# Designing a minibinder for pyridoxamine 5'-phosphate oxidase

The target was pyridoxamine 5'-phosphate oxidase from unclassified Deltaproteobacteria.

Target sequence: MDLRTYFEENQGHGVLSTANDKGEVGIAMFAKPHVMDDGTVAFIMQHKLTHANLQTNPHAAYLFIEAEPEGGKKWAGKRLILRMKGEEEDTERLYAMRRHARDPGDKVRFLVFFEVMKVLPLTGTGEEG

Starting binder: SDEFRDRFRALLREYYEDDMVDSIMSGIRTKEDIRYFAALLEADQDFDPEAKAELLARIRELL

Predicted starting complex, target first:
Amino acid sequence: MDLRTYFEENQGHGVLSTANDKGEVGIAMFAKPHVMDDGTVAFIMQHKLTHANLQTNPHAAYLFIEAEPEGGKKWAGKRLILRMKGEEEDTERLYAMRRHARDPGDKVRFLVFFEVMKVLPLTGTGEEG
Amino acid sequence: SDEFRDRFRALLREYYEDDMVDSIMSGIRTKEDIRYFAALLEADQDFDPEAKAELLARIRELL
Repeated sequence: MDLRTYFEENQGHGVLSTANDKGEVGIAMFAKPHVMDDGTVAFIMQHKLTHANLQTNPHAAYLFIEAEPEGGKKWAGKRLILRMKGEEEDTERLYAMRRHARDPGDKVRFLVFFEVMKVLPLTGTGEEG
Repeated sequence: SDEFRDRFRALLREYYEDDMVDSIMSGIRTKEDIRYFAALLEADQDFDPEAKAELLARIRELL
């Protein structure tokens, strides 16, 4: 199953891990990425620790834990090993999604693109009966 | 019931964009799931510390 189909069919929680150029790590919650036609993935973020880390260290890992694992399993999901390849600003679209919109898009947001270096299972096979 | 889920969703929308709200809500079936989310929120390093403390307190009131 390709990544676009996988994320379209699965709900869950995600964590993105990054590090600065000194190897100091950080983690933050991130919704499922957008899977692009060329197989890269993209996350929308503001300039916080995660985005700051990515400015000097392109390496990241995304841990995704499925909300409803198959077969009564307690844990299932994927780990994506990622490398930032570029970014662009995206300021207008997200304002329309806010139900309590206080200010029109005054915070700068970045659409950050990553190459997918590896796709790993969360816990290995997870299919042994 | 759906009442606690609707109240929780409304609370999350005060702090998160809608795609993150949808992601979080996808894992919320019971109040225990909300407690699980609160643990993840405590670990999040992009979340503003004062807003985090406020949201955690409001989550406790909902439970």

Nothing here was measured at the bench: the structures were computed, and changes in binding were judged by how a prediction model scored the interface.

## The binder's second helix and the loops

S23I+Q45N made the binder a far poorer predicted partner. Its S23, in the second helix, had hydrogen-bonded to the backbone of target G12 and rested against A31. Its loop residue Q45 had gripped the backbone of target I27 while lying against G26 and L49. Isoleucine has no hydroxyl and asparagine is shorter than glutamine, but the variant could not be placed reliably, and neither change could be blamed individually. The starting design remained the reference.

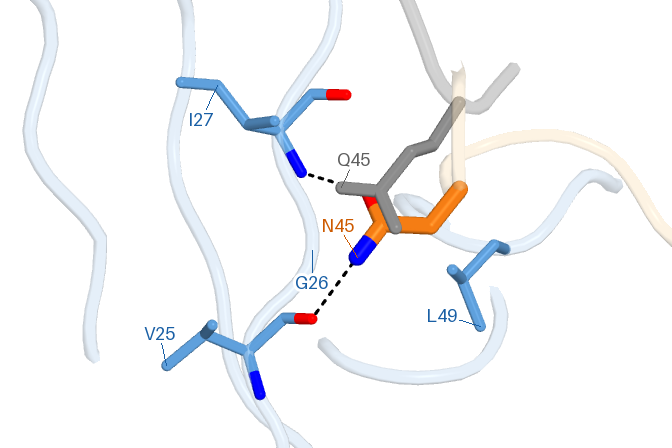
Binder change Q45N near target V25, G26, I27 and L49, with the old side chain in gray, the new one in orange and target residues in blue. Each close-up shows one of several predicted models, with close polar atoms joined by dashes; the text goes by what most predictions agree on, which may be fewer bonds.

D18Q left predicted affinity essentially unchanged and was not kept. Neither aspartate nor glutamine at this position in the second helix made a persistent contact with the target, which probably explains why removing the charge mattered so little.

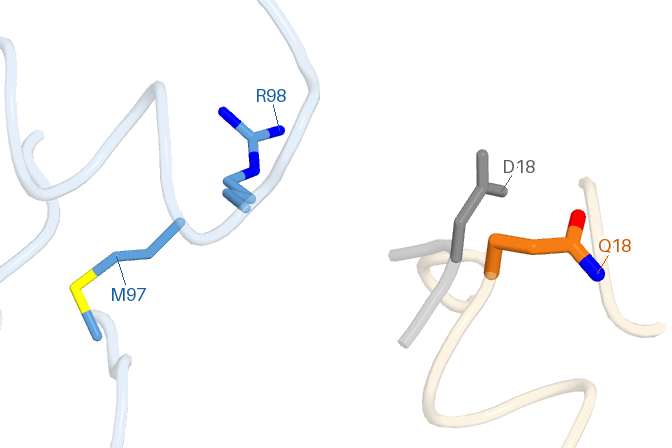
Binder change D18Q, shown with target M97 and R98.

Y16E+I24V was expected to help, and the variant became the reference. In the loop before the second helix, binder Y16 had no lasting contact, whereas E16 made a backbone hydrogen bond to target R102. Binder I24 had only grazed target M29, and V24 lost even that. An acid may suit the arginine-rich target loop around R102, although the two changes were never separated.

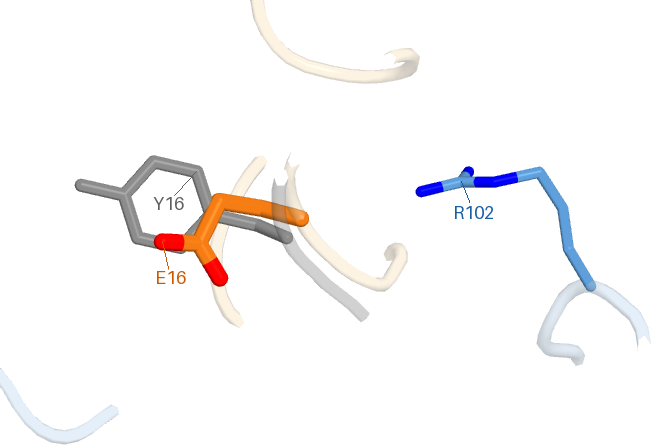
Binder change Y16E beside target R102.

## Charged residues around the interface

With D48F, the modelled interaction became much weaker. Binder D48 had been a loop residue with no steady partner. The phenylalanine lay against target H47 and K48, but the binder shifted: R13 and E16 lost their backbone hydrogen bonds to target R102, and S23 lost its bond to target G12. The new packing apparently came at the expense of a better overall fit, and the change was dropped.

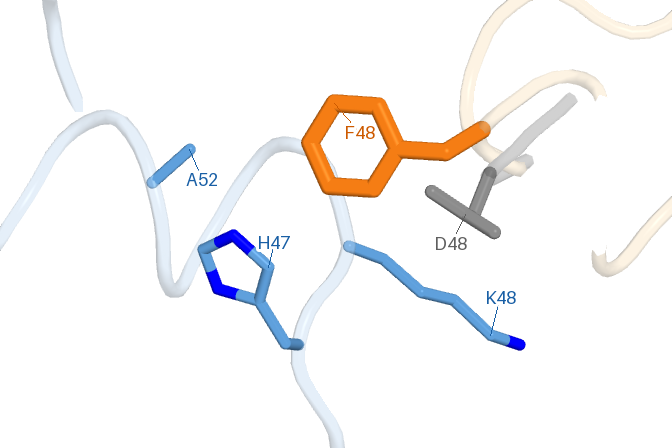
Binder change D48F with target H47, K48 and A52, the old binder laid onto the new pose.

Predicted affinity decreased with E17D. From its loop, binder E17 had formed salt bridges with target R98 and R109, but aspartate retained only the bridge to R98. New packing between binder D18 and target R102 did not compensate. Since the charge was the same, the extra methylene of glutamate probably supplied the reach to R109. E17 stayed.

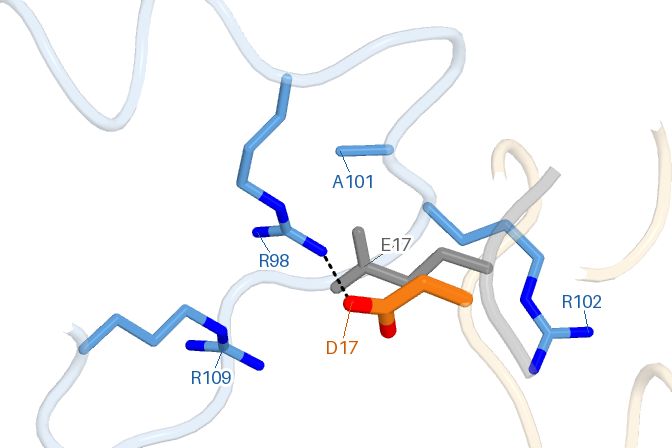
Binder change E17D among target R98, A101, R102 and R109.

E42R, in the binder's third helix, was superior by the score and was carried forward. Neither side chain had a stable contact with the target, so the contacts did not explain the gain.

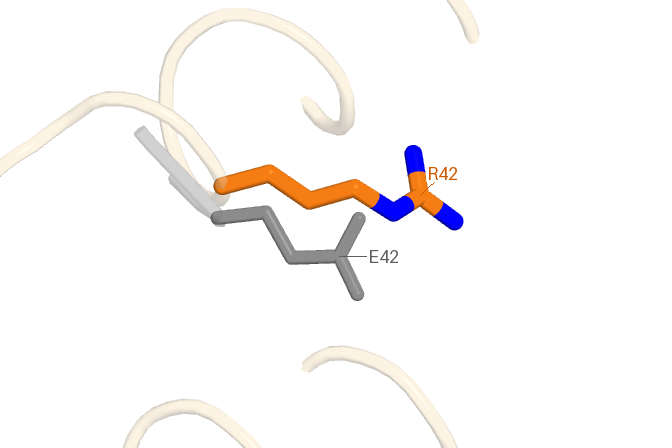
Binder change E42R, with no target residue close enough to be drawn.

## The loops along the target's strands

R29Y+D46E was expected to hurt badly. Binder R29 had formed a salt bridge with target E68, which tyrosine cannot do. Binder D46 had nestled against target A28, K48 and T50, hydrogen-bonding to the backbone of L49 and T50 and to the T50 side chain. A short carboxylate is well suited to capping exposed backbone amides in a helix, and glutamate may have overshot. However, the variant had no trustworthy pose and the changes came together, so this remained a guess. Both were discarded.

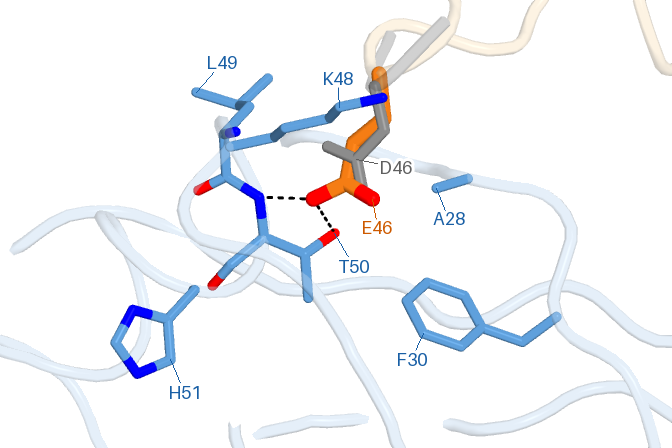
Binder change D46E with target A28, F30, K48, L49, T50 and H51.

Q45N on its own sharply decreased predicted affinity. Asparagine preserved the hydrogen bonds to the backbone of target I27 and the packing on G26, and it added a bond to the backbone of V25, but it no longer lay against L49. Nearby, binder D46 traded packing on target T50 for L49. Farther off, binder D22 and L40 gained contacts with target H100 and H13, respectively, while binder R13 lost its bond to R102 and D19 left A31.

The shorter amide seemed to satisfy the target strand only by disturbing the fit elsewhere, and Q45 was retained. This change might also have been enough to account for the result of S23I+Q45N, leaving the effect of S23I unknown.

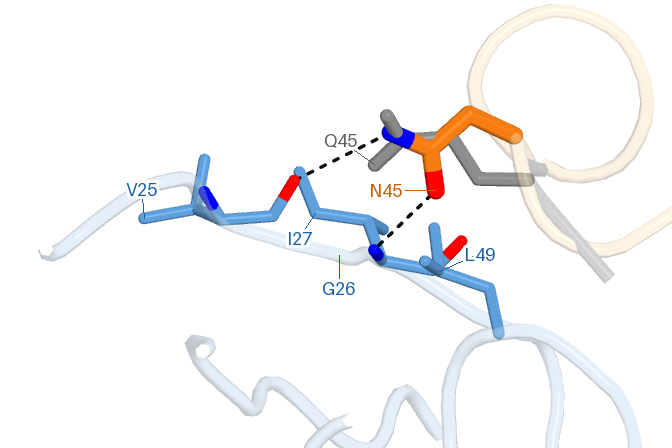
Binder change Q45N against target V25, G26, I27 and L49.

D44M gave a far poorer predicted binder and was rejected. Binder D44 had packed against target A28 and M29 and hydrogen-bonded to the M29 backbone. Methionine might seem a natural neighbour for these nonpolar residues, but it cannot replace a carboxylate as a hydrogen-bond acceptor. That was a plausible cause, although the model found no dependable placement in which to check it.

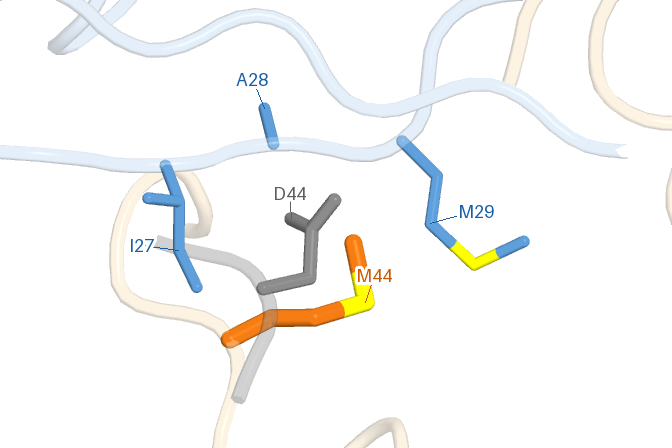
Binder change D44M alongside target I27, A28 and M29.

## The second helix and the turn after it

The modelled interaction grew stronger with G27M, which joined the reference. With no side chain, binder G27 had only brushed target A67. Methionine extended from the second helix to pack against target G12, H13, I65 and A67. Its long, flexible side chain probably covered surface that glycine had left open, and it also favors a helix more than glycine does.

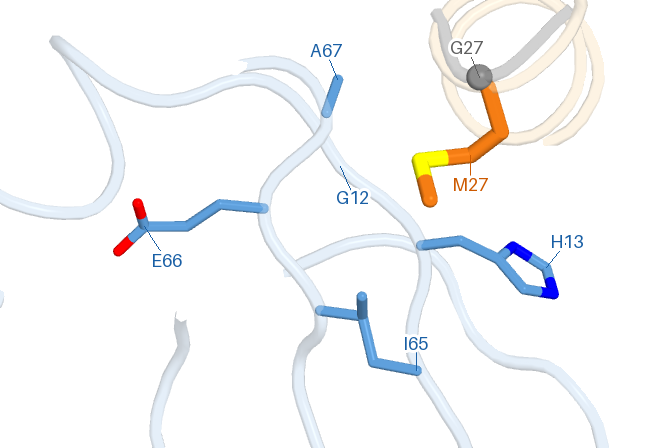
Binder change G27M with target G12, H13, I65, E66 and A67.

R29P was markedly inferior by the score. Proline in this binder loop gave up the salt bridge to target E68 and found no other partner. Distant contacts changed too: binder E16 lost its bond to target R102, and E17 switched from target R98 and R109 to K48, leaving those arginines to binder D18. The lost bridge, the restricted backbone of proline or both may have unsettled the interface. R29 was kept.

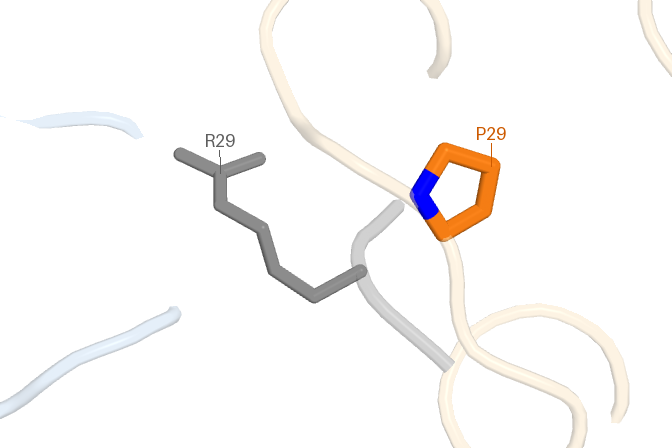
Binder change R29P, with the old binder laid onto the new pose and no target residue near enough to be drawn.

D19H made no appreciable difference to predicted binding and was not adopted. Binder D19 had rested against target A31 and R99, while histidine touched only A31. Binder R13 also lost its contacts with target R102, including a close approach between two positive charges. Either these contacts contributed little, or relief of the repulsion offset their loss.

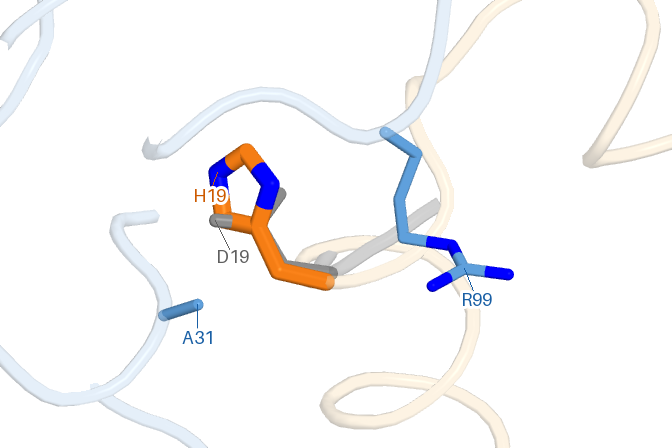
Binder change D19H near target A31 and R99.

Predicted affinity fell steeply with M20L+M27N, so the reference stood. Binder L20 packed against target M29 and F30, as M20 had. Binder N27 hydrogen-bonded to target H13 and the G12 backbone and still touched H13 and A67, but lost the packing on G12 and I65. Elsewhere, binder L40 met target H13 and binder D19 left A31. A short polar side chain may have been a poor substitute for methionine at binder position 27, but the branched leucine could also have contributed.

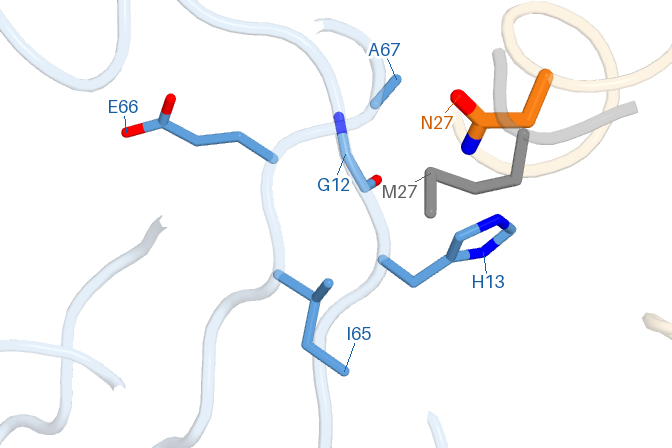
Binder change M27N with target G12, H13, I65, E66 and A67.

M27K+A43L was about level with the reference by the score and was set aside. Binder K27 packed only against target H13, while L43, in the third helix, skimmed target I27 just as alanine had. Thus the full spread of methionine contacts was not essential, at least alongside A43L. The long aliphatic stem of lysine may have served in a way that asparagine could not, though the accompanying changes clouded that comparison.

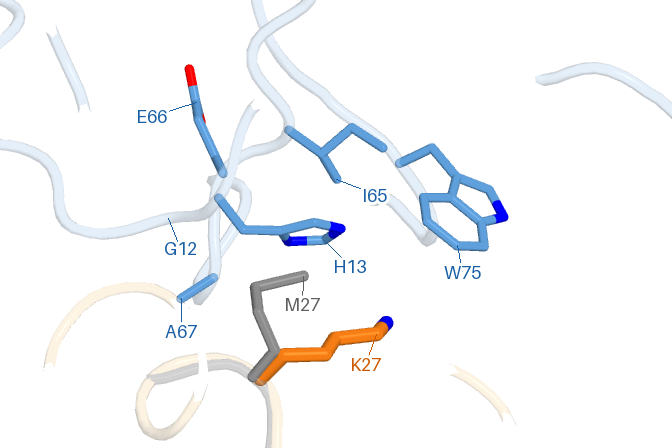
Binder change M27K with target G12, H13, I65, E66, A67 and W75.

## The first and third helices

R13Y was expected neither to help nor to hurt, and it was not kept. In the binder's first helix, tyrosine preserved the backbone hydrogen bond and packing with target R102 while removing the like-charge pairing. Binder D18, however, lost its packing on R102. These effects may have cancelled, or the side chain at this position may have mattered little.

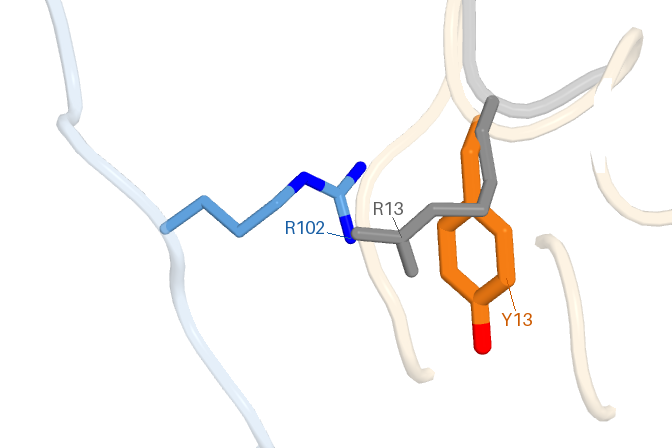
Binder change R13Y next to target R102.

A43P greatly weakened the modelled interaction and was discarded. Binder A43 had made only glancing contact with target I27, yet the proline variant had no reliable pose. Because leucine had been tolerated there alongside M27K, the likelier problem was the backbone. Proline lacks the amide hydrogen that a helix needs, and it may have distorted the approach to the binder's D44–D46 loop.

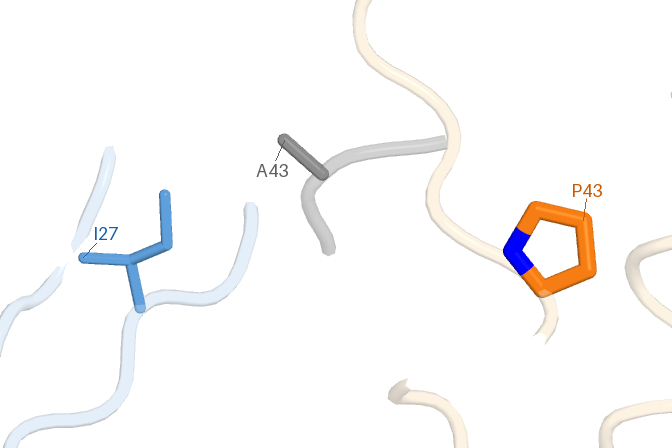
Binder change A43P near target I27, with the variant laid onto the earlier design's pose.

## The whole interface

The best design combined Y16E+I24V+E42R+G27M. It was a far better predicted binder than the start, and its interface was modelled with confidence.

Final binder: SDEFRDRFRALLREYEEDDMVDSVMSMIRTKEDIRYFAALLRADQDFDPEAKAELLARIRELL

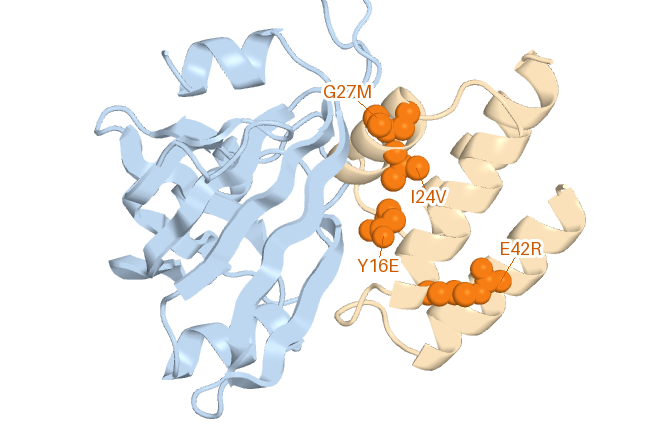
The whole final complex, with the target in pale blue, the binder in pale orange and the side chains that differ from the start as orange spheres.

The predictions favored a precisely fitted polar loop, binder D44, Q45 and D46, hydrogen-bonding to the target backbone at M29, I27, L49 and T50. Methionine at binder position 44 and asparagine at 45 were strongly disfavored, while the evidence against glutamate at 46 came only from a paired change.

They also favored charged side chains with enough reach: binder E17 for target R98 and R109, and binder R29 for target E68. A long side chain suited binder position 27, with methionine covering target G12, H13, I65 and A67. Binder M20, F37 and L41 supplied nonpolar packing around target M29, and S23 and S26 bonded to the G12 backbone, though none of these was tested alone. E16 with V24, and R42, were preferred for less certain reasons.

Binder positions 13, 18 and 19 tolerated the substitutions tried. The predictions argued against proline at binder positions 29 and 43, phenylalanine at 48, and shortening the side chains at 17 and 45, even with the same charge or functional group.